# Antibody mutants against an HTH arsR-type domain-containing protein

Target, an HTH arsR-type domain-containing protein: MEGNSCIRLYADQAQIMACKSKLKAAEKAFASLSAVLSLAGNEVRLKILYLLEEEKELCPCDLSDILGMTIPAISQHLKKLKDGGIVQTQKDGQTVFYSLVKELLPIVKPFFTHINSETFKTEVT

Starting antibody Fv, each chain numbered sequentially: VH: EVQLVESGGGLVQPGGSLRLSCAASGFTINSYVMHWVRQAPGKGLEWVAATVPRFGFSTYADSVKGRFTISADTSKNTAYLQMNSLRAEDTAVYYCARGGDDSPFDFAYWGQGTLVTVSS VL: DIQMTQSPSSLSASVGDRVTITCRASQSISYYLAWYQQKPGKAPKLLIYSASKLQSGVPSRFSGSRSGTDFTLTISSLQPEDFATYYCQQGYEGYTFGQGTKVEIK

Structure prediction before any mutation:
């Protein structure tokens, strides 16, 4: 039985070194983008981010009602997003509202655009 | 005691470049969005740019896109504004600003400002 | 872009007067509006955030209100230190300032 192997007759050293150089130059960008994607790459958290973009701000009770999840479960996800720096909070009386850090919208908005195009979402009655 | 101290303003010819610094103290810039806001002499306020130092993402006003670059060095707790291809209309006092803890949509903290003059 | 239209551009008032400044947004901005005071040669100072909330250390004679896309800053009894220029600013989408209102002594 033949195992997995990588066969090439000649390594292109210039291509390999150029790729290594590109990765080194972008090292911080890869780390930070990966952190954002890891937080957004959960279905519940992605839905939360989608709803916050659409509604601008929501409280944990709103998200619990919309998503059909308990407030403790929602709060665990909100804590991860907040600790990760993707969402922020503001208070209105005793209610805490969550919103997207809007400077991060260019990174996450393409996902929402894709989601909307797949559903053929319409704003008509 | 949140403090923001701008520096690097001065006189520069059109087409020139200048780099502004905003030294922050009393908080870590890694936990906030940092902003630049400018005011031309005798005129109103104009937002210029924002950066998210934690992620290195930045946004710009249309009037400065492609010419200005906002950045941050979290190890020095300092934000920067690199201004290239300067024009006479860029003449202004440049303020560094940070949002409030209870509402991130406003500018609760401001530096003293640094004057940039672009004259031919 | 969201335009913020401030009125009046200037006004003259006496100490003790009630002063009202209006800011209109070109579209809905919810409550994402702030008011600033600026004195000559100084940085702006935040007075009101979230349309109606008083910033810490700001005298209670300052208040803010919202009706739809119309926002109002009120100074209930003008004091000598209140002669300044006032700006509104929306933070709903991007950041846009009104053109300012200069409050001068009569």
């Amino acid at each position: 039985m033949e195992g997995n192997s990588c066969i090439r007759l000649y390594a292109d050293q210039a291509q390999i070194m150029a790729c290594k150089s590109k990765l080194k130059a972008a090292e911080k960008a890869f780390a930070s983008l990966s952190a954002v994607l890891s937080l957004a790459g959960n279905e519940v958290r992605l839905k939360i981010l989608y709803l916050l973009e659409e509604e601008k701000e929501l409280c944990p009770c709103d998200l619990s009602d919309i998503l059909g999840m308990t407030i403790p479960a929602i709060s665990q996800h909100l804590k991860k997003l907040k600790d990760g720096g993707i969402v922020q909070t503001q208070k209105d009386g005793q209610t805490v509202f969550y919103s997207l850090v809007k400077e991060l919208l260019p990174i996450v908005k393409p996902f929402f655009t894709h989601i909307n195009s797949e559903t053929f979402k319409t704003e008509v009655t | 005691e949140v403090q923001l101290v701008e520096s690097g303003g001065g006189l520069v010819q059109p087409g020139g470049s200048l780099r502004l610094s905003c030294a922050a103290s009393g908080f870590t810039i890694n936990s906030y969005v940092m902003h630049w806001v400018r005011q031309a002499p005798g005129k109103g306020l104009e937002w210029v740019a924002a950066t998210v130092p934690r992620f290195g993402f930045s946004t710009y006003a249309d009037s400065v896109k492609g010419r200005f670059t906002i950045s941050a060095d979290t190890s020095k707790n300092t934000a920067y504004l690199q201004m290239n291809s300067l024009r006479a209309e860029d003449t202004a006092v440049y303020y560094c600003a940070r949002g409030g803890d209870d509402s991130p949509f406003d500018f609760a903290y401001w530096g003293q400002g640094t004057l940039v003059t672009v004259s031919s | 872009d969201i335009q913020m239209t401030q009125s009046p551009s200037s006004l003259s008032a006496s100490v003790g007067d009630r002063v009202t400044i209006t800011c209109r947004a070109s579209q809905s901005i919810s409550y994402y509006l702030a008011w600033y005071q600026q004195k000559p040669g100084k940085a702006p100072k935040l007075l009101i955030y979230s349309a109606s909330k008083l910033q810490s250390g700001v005298p209670s004679r300052f208040s803010g209100s919202r009706s739809g896309t119309d926002f109002t800053l009120t100074i209930s009894s003008l004091q000598p230190e209140d002669f300044a220029t006032y700006y509104c600013q929306q933070g709903y989408e991007g950041y846009t300032f009104g053109q300012g209102t200069k409050v001068e002594i009569k």

All structures and binding effects here are computed predictions, not experimental measurements.

## Heavy-chain Phe55→Tyr

Taken alone, Phe55→Tyr is predicted to tighten binding, and it gives us the working design. In CDR-H2, phenylalanine packs against target Ser32, Val36, Gly85 and Leu104 while its backbone hydrogen-bonds to Ser32. Tyrosine keeps all but the Gly85 contact and adds a hydrogen bond to the target's Gly84 backbone. The hydroxyl probably gives a nonpolar anchor a useful polar tip.

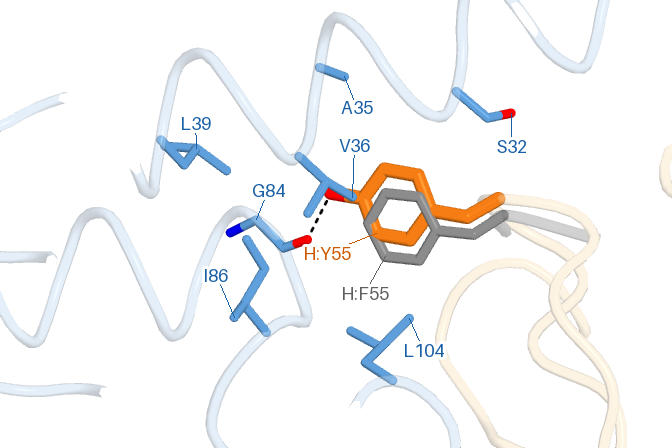
Heavy-chain Phe55→Tyr, old side chain gray and new orange, with target residues including Ser32, Val36, Gly84 and Leu104 in blue. Each close-up shows one of several predicted models, with close polar atoms joined by dashes; the description keeps to bonds found in a majority of the models.

## Heavy-chain Arg54→Phe

From what the model says, Arg54→Phe greatly diminishes binding, so arginine stays. This CDR-H2 residue hydrogen-bonds to the backbone of target Asp83 and Gly84, at a helix end where carbonyls typically welcome donors. A phenyl ring cannot supply those bonds, which may be why the mutant finds no reliable docking position.

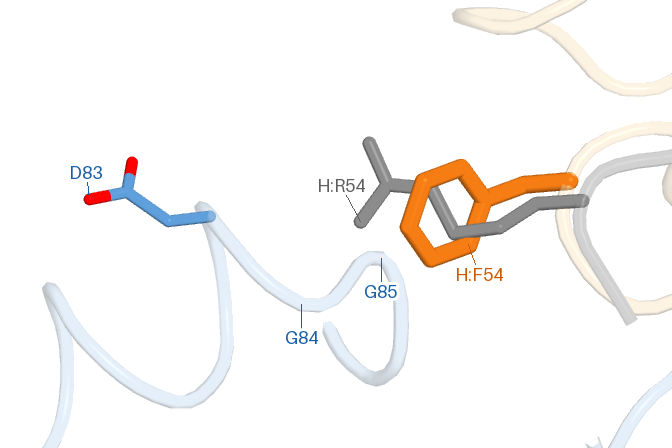
Heavy-chain Arg54→Phe with target Asp83, Gly84 and Gly85.

## Heavy-chain Tyr55→Phe/Pro104→Lys, light-chain Tyr31→Ser

For Tyr55→Phe/Pro104→Lys/Tyr31→Ser, predicted affinity is far below the working design's, and we keep none of it. The mutations remove the hydroxyl that reaches target Gly84, a CDR-H3 proline resting on target Gln88, and a CDR-L1 ring that packs against and hydrogen-bonds to target Glu57. Without a dependable model of the complex, we cannot apportion blame.

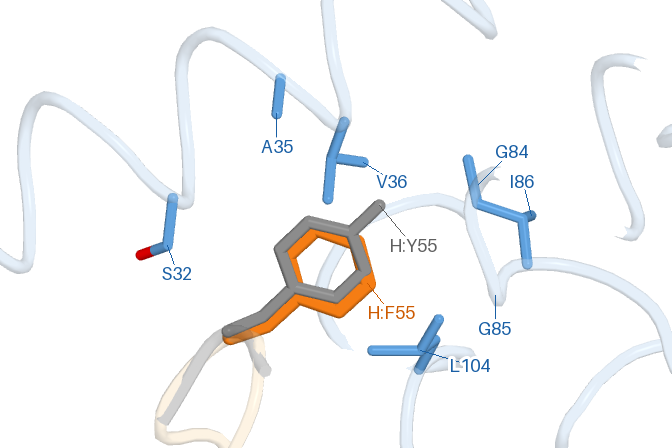
Heavy-chain Tyr55→Phe with target Ser32, Val36, Gly84 and Leu104.

## Light-chain Tyr31→Leu

On its own, Tyr31→Leu is expected to bind less tightly than the working design, and it is dropped. Tyrosine offers target Glu57 both packing and a hydrogen bond, whereas leucine makes no lasting contact. A shorter, purely nonpolar side chain seems a poor partner for that carboxylate.

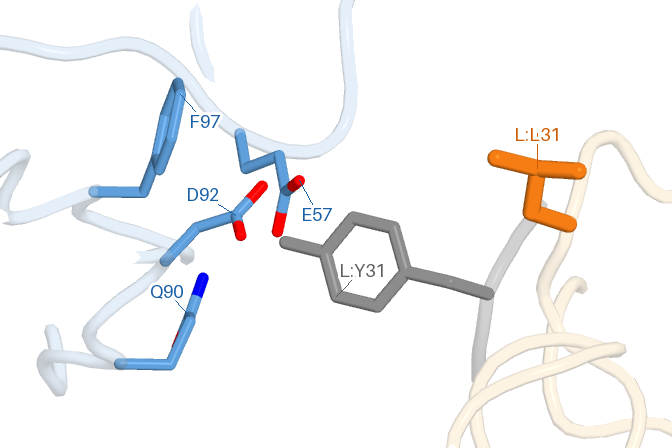
Light-chain Tyr31→Leu with target Glu57, Gln90, Asp92 and Phe97.

## Heavy-chain Asp102→Ser, light-chain Gly94→Ala/Tyr95→Lys

According to the model, Asp102→Ser/Gly94→Ala/Tyr95→Lys leaves binding about the same, so the working design stands. Aspartate only grazes the target, while serine makes a main-chain hydrogen bond with target Lys91. In CDR-L3, the new residues give up Gly94's backbone bond to target Lys102 and Tyr95's contacts with target Lys102 and Glu103. Gain and loss may cancel.

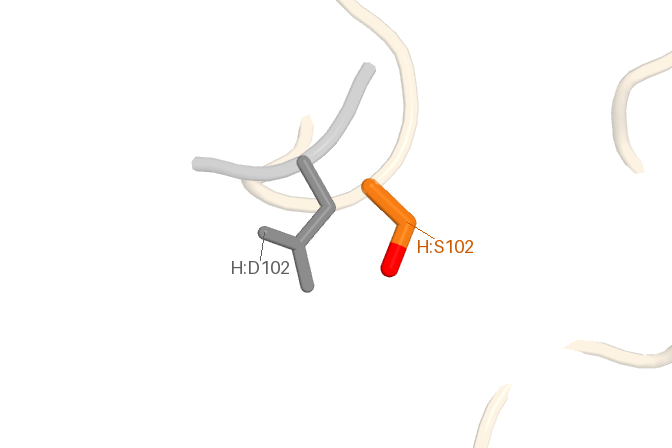
Heavy-chain Asp102→Ser, with no target residue near enough to draw.

## Light-chain Tyr31→Arg/Tyr32→Phe

Predicted affinity rises with Tyr31→Arg/Tyr32→Phe, and this mutant becomes the working design. Arg31 replaces tyrosine's hydrogen bond to target Glu57 with a salt bridge and also touches target Asp92. Phe32 loses its own bond to Glu57 but still packs against target Lys56 and Glu57. Charge pairing is a plausible explanation, though the two mutations are not separated.

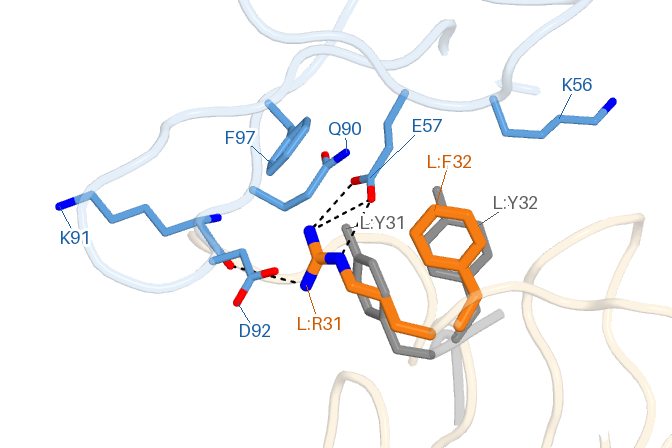
Light-chain Tyr31→Arg/Tyr32→Phe with target Lys56, Glu57, Gln90 and Asp92.

## Heavy-chain Ser103→Thr/Pro104→Lys/Phe105→Trp

Taken together, Ser103→Thr/Pro104→Lys/Phe105→Trp is predicted to bind more tightly, and all three carry forward. Thr103 packs on target Gln90, which serine only brushed. Lys104 keeps proline's contact with target Gln88, while Trp105 touches the target less than phenylalanine did. Next door, heavy-chain Asp102 gains a salt bridge to target Lys82 and a main-chain bond to target Thr89. I suspect CDR-H3 as a whole sits better along the target's strand.

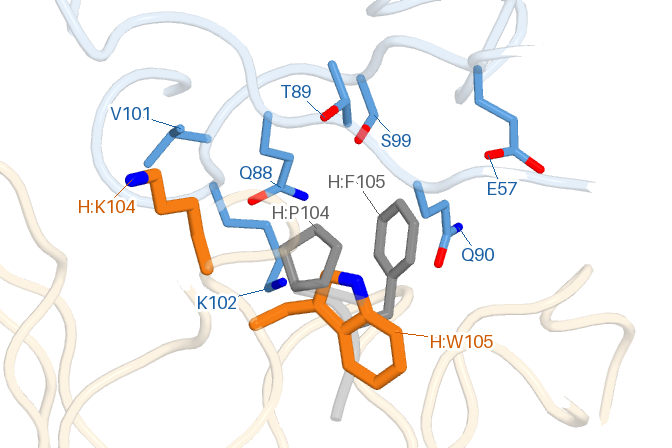
Heavy-chain Pro104→Lys/Phe105→Trp with target Gln88, Thr89, Gln90 and Lys102.

## Heavy-chain Thr28→Ser/Gly56→Leu/Phe57→Val

The model suggests Thr28→Ser/Gly56→Leu/Phe57→Val has little effect on binding, and it is not adopted. Position 28 makes no lasting contact either way. Unlike glycine, Leu56 reaches target Lys28, Ala29 and Ser32. Val57 keeps target Leu104 and Ile107 but trades Val36 for Glu103. New packing perhaps offsets the missing ring.

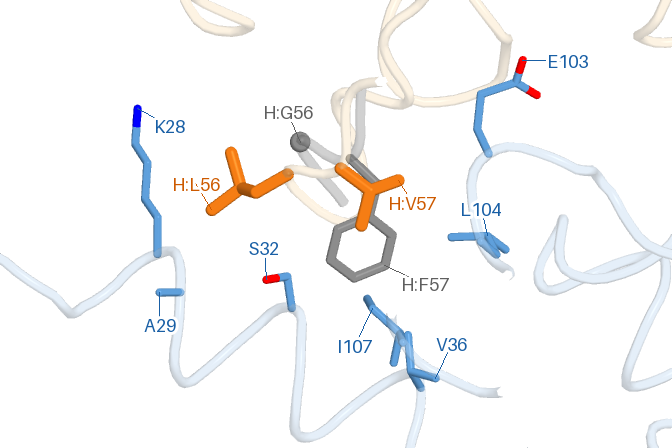
Heavy-chain Gly56→Leu/Phe57→Val with target Lys28, Ser32, Val36 and Leu104.

## Heavy-chain Arg54→Gly/Phe57→Asp/Asp102→Pro

Against the working design, Arg54→Gly/Phe57→Asp/Asp102→Pro has much lower predicted affinity and is discarded. No trustworthy complex emerges, and each mutation is suspect. Glycine removes arginine's bonds to the target's Asp83 and Gly84 backbone, and aspartate brings charge to nonpolar target Val36, Leu104 and Ile107. Proline has neither a carboxylate for target Lys82 nor a backbone NH.

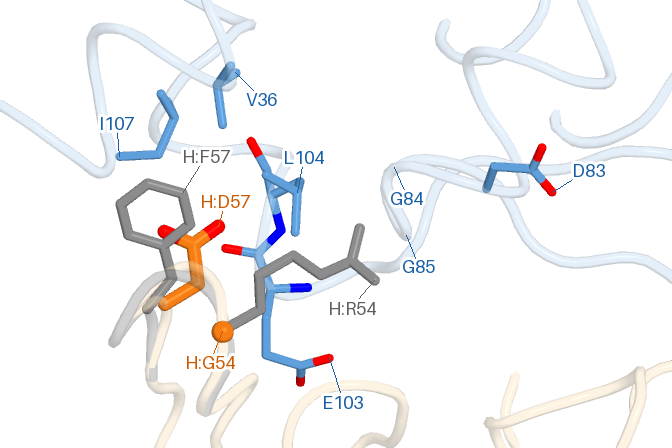
Heavy-chain Arg54→Gly/Phe57→Asp laid onto the earlier design's pose, with target Asp83, Gly84, Leu104 and Ile107.

## Heavy-chain Thr28→Ser/Asp106→Ile, light-chain Lys53→Asn

As a set, Thr28→Ser/Asp106→Ile/Lys53→Asn is expected to bind more tightly, making it the working design. In CDR-L2, Lys53 lies against target Lys91, like charge beside like, whereas asparagine hydrogen-bonds to that residue's backbone. Neither heavy-chain position contacts the target steadily, before or after. Yet heavy-chain Thr103 gains a bond to target Thr89, and Trp105 to target Gln88 and Gln90, so Ile106 could be helping indirectly.

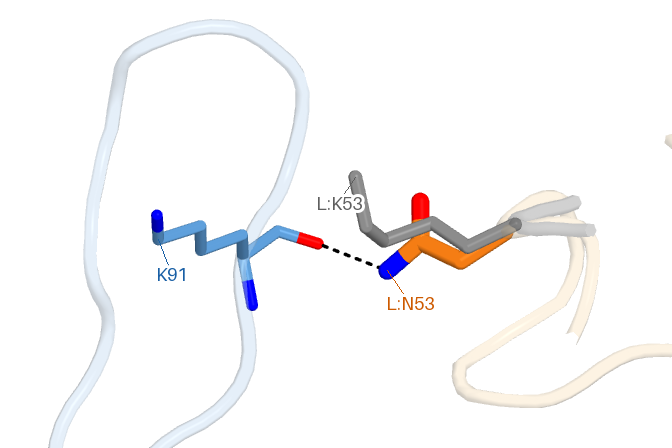
Light-chain Lys53→Asn with target Lys91.

## Heavy-chain Tyr55→Glu/Asp102→Val, light-chain Arg31→Phe

By the model's account, Tyr55→Glu/Asp102→Val/Arg31→Phe sharply weakens binding, so the working design stays. The mutant has no convincing bound arrangement. Glutamate would put charge beside target Val36 and Leu104, while valine and phenylalanine cannot make the salt bridges to target Lys82, Glu57 and Asp92. Any of these could matter.

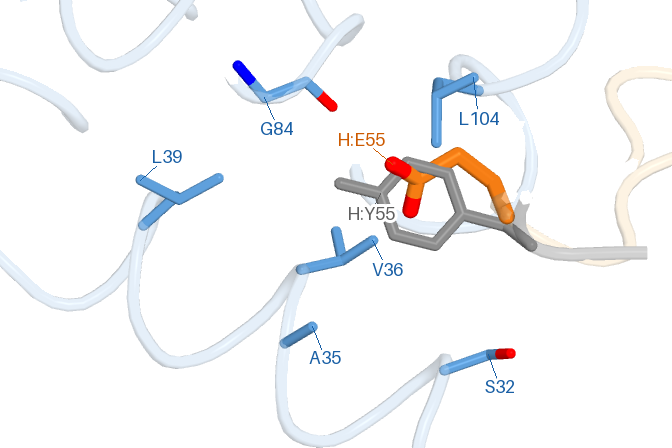
Heavy-chain Tyr55→Glu laid onto the earlier design's pose, with target Ser32, Val36, Gly84 and Leu104.

## Heavy-chain Thr103→Ser, light-chain Arg31→Tyr/Asn53→Lys

Predicted affinity falls with Thr103→Ser/Arg31→Tyr/Asn53→Lys, and these reversions are left behind. Tyr31 still packs on target Gln90 and Asp92 but lacks arginine's salt bridges to target Glu57 and Asp92. Lys53 merely touches target Lys91, and Ser103 loses the main-chain pairing with target Thr89. The shared loss of polar interactions probably explains the decline.

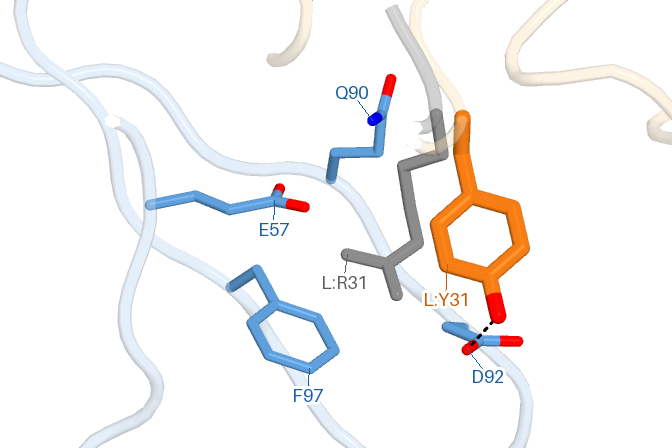
Light-chain Arg31→Tyr with target Glu57, Gln90, Asp92 and Phe97.

## Heavy-chain Val33→Ile/Gly99→Ser/Asp101→Gly

In combination, Val33→Ile/Gly99→Ser/Asp101→Gly is predicted to bind about as tightly as the working design, which it does not replace. In CDR-H1, isoleucine packs on target Glu103 where valine barely reached, but heavy-chain Thr59 loses its hydrogen bond to that glutamate. The two CDR-H3 positions have no steady target contact in either design, consistent with little net change.

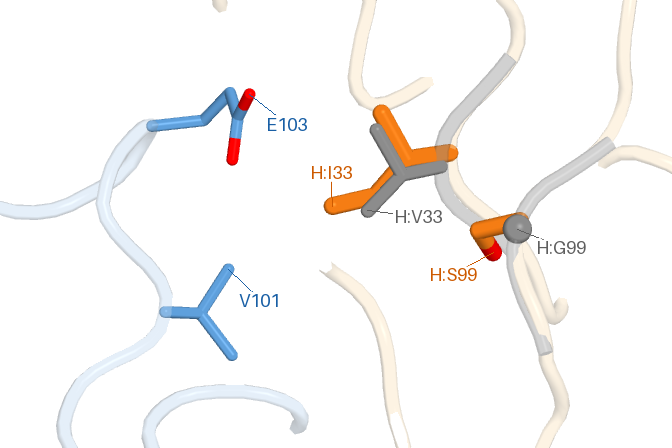
Heavy-chain Val33→Ile/Gly99→Ser with target Val101 and Glu103.

## Heavy-chain Tyr55→Leu, light-chain Arg31→Tyr/Phe32→Tyr

The model indicates that Tyr55→Leu/Arg31→Tyr/Phe32→Tyr greatly diminishes binding, and it is set aside. Leu55 keeps target Leu104 and finds Ala35, Leu39 and Ile86, but loses Val36 and the Gly84 bond. Both light-chain tyrosines hydrogen-bond to target Glu57, yet arginine's salt bridges are gone. Contacts remain plentiful, so their chemistry may matter more than their extent.

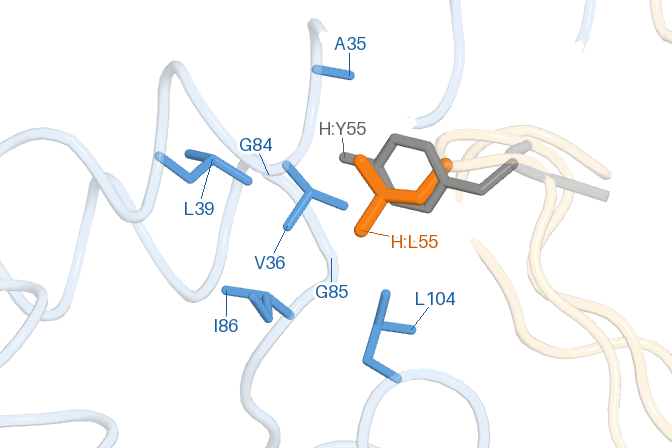
Heavy-chain Tyr55→Leu with target Ala35, Val36, Leu39, Gly84 and Leu104.

## Heavy-chain Ala50→Tyr/Phe57→Met, light-chain Ser30→Arg

For Ala50→Tyr/Phe57→Met/Ser30→Arg, computed affinity is lower, and we keep the working design. Tyr50 packs on target Glu103 as alanine did, but heavy-chain Thr59 loses that glutamate, possibly through crowding. Met57 leaves target Val36 and Leu104, touching only Pro106 and Ile107. Arg30 exchanges serine's hydrogen bond to target Glu57 for contact with the like-charged target Lys56.

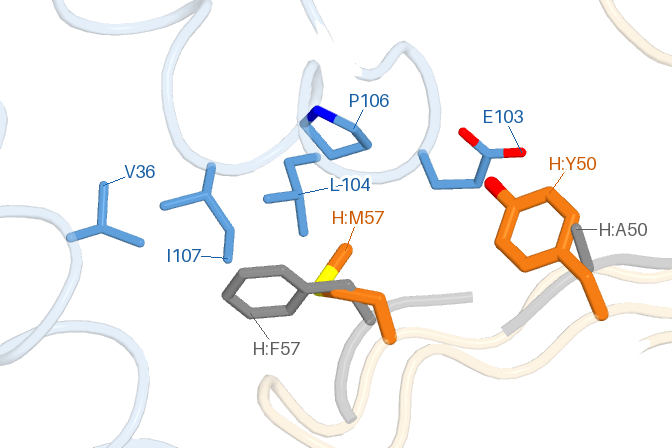
Heavy-chain Ala50→Tyr/Phe57→Met with target Val36, Glu103, Leu104 and Ile107.

## Heavy-chain Tyr55→Lys, light-chain Phe32→Tyr/Tyr92→Arg

Taken as a whole, Tyr55→Lys/Phe32→Tyr/Tyr92→Arg is predicted to bind far less tightly and is not kept. The model cannot place it with confidence. Lysine would carry charge toward target Val36 and Leu104, and Arg92 could repel target Lys56, on which tyrosine packed. Tyr32, beside target Glu57, is a less obvious suspect because earlier designs docked with it.

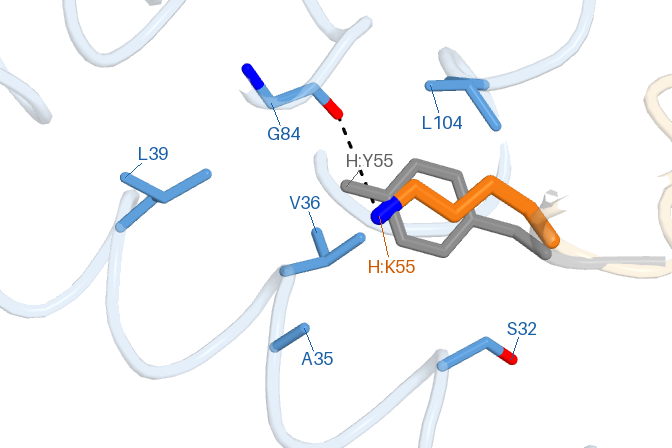
Heavy-chain Tyr55→Lys with target Ser32, Val36, Gly84 and Leu104.

## Heavy-chain Arg54→Leu/Tyr55→Val/Phe57→Trp

From what the model says, Arg54→Leu/Tyr55→Val/Phe57→Trp likely weakens binding greatly, so it is dropped. Leu54 makes a backbone bond to target Ser32 but loses arginine's bond to target Asp83. Val55 keeps target Ser32 and Leu104 without reaching Val36 or Gly84. Trp57 abandons target Val36, Leu104 and Ile107 for Glu103 and Pro106. CDR-H2 seems to lose its polar and nonpolar anchors together.

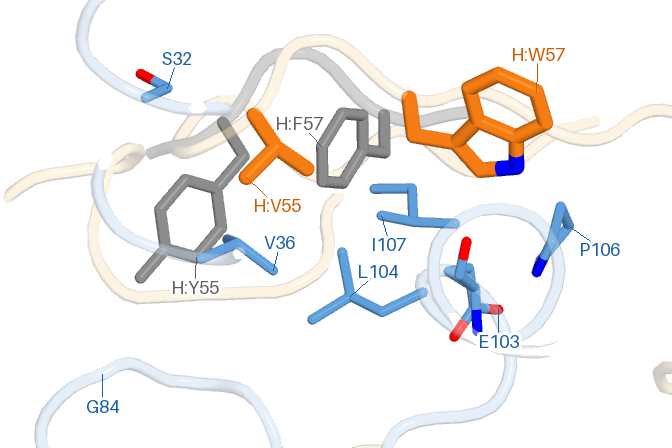
Heavy-chain Tyr55→Val/Phe57→Trp with target Val36, Gly84, Glu103 and Leu104.

## The resulting design

The best design carries heavy-chain Thr28→Ser/Phe55→Tyr/Ser103→Thr/Pro104→Lys/Phe105→Trp/Asp106→Ile and light-chain Tyr31→Arg/Tyr32→Phe/Lys53→Asn. It is predicted to bind far better than the start, with a confidently modelled interface.

Final sequence: VH: EVQLVESGGGLVQPGGSLRLSCAASGFSINSYVMHWVRQAPGKGLEWVAATVPRYGFSTYADSVKGRFTISADTSKNTAYLQMNSLRAEDTAVYYCARGGDDTKWIFAYWGQGTLVTVSS VL: DIQMTQSPSSLSASVGDRVTITCRASQSISRFLAWYQQKPGKAPKLLIYSASNLQSGVPSRFSGSRSGTDFTLTISSLQPEDFATYYCQQGYEGYTFGQGTKVEIK

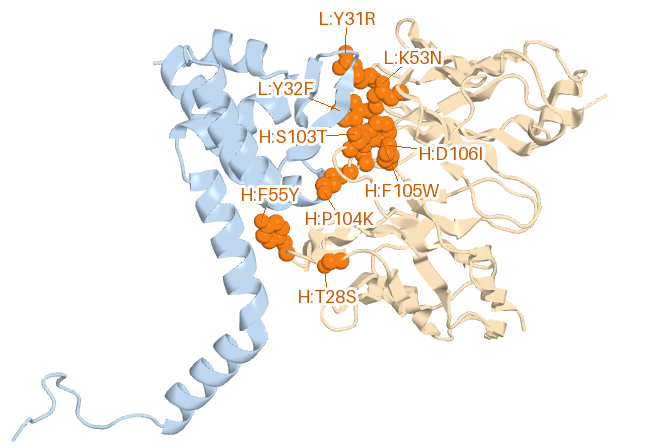
The final complex, target pale blue and antibody pale orange, with side chains that differ from the start as orange spheres.

## What this target wants from a binder

The predictions favor aromatic packing on target Val36, Leu104 and Ile107, supplied by heavy-chain Tyr55 and Phe57, with hydrogen-bond donors for the target's Asp83 and Gly84 backbone from heavy-chain Arg54 and Tyr55. Positions 54 and 55 have the clearest support, since single mutants test both.

Along the target strand from Gln88 to Lys91, they favor hydrogen bonds, largely to backbone, from heavy-chain residues 102 to 105 and a neutral, polar light-chain Asn53. They also favor complementary charges: heavy-chain Asp102 for target Lys82, and light-chain Arg31 for target Glu57 and Asp92. This evidence comes mostly from combined mutations.

The predictions argue against removing heavy-chain Arg54 or putting leucine at light-chain 31. Less directly, they disfavor charged or aliphatic residues at heavy-chain 55, an acid at heavy-chain 57, bulk at heavy-chain 50, and positive charge facing target Lys56.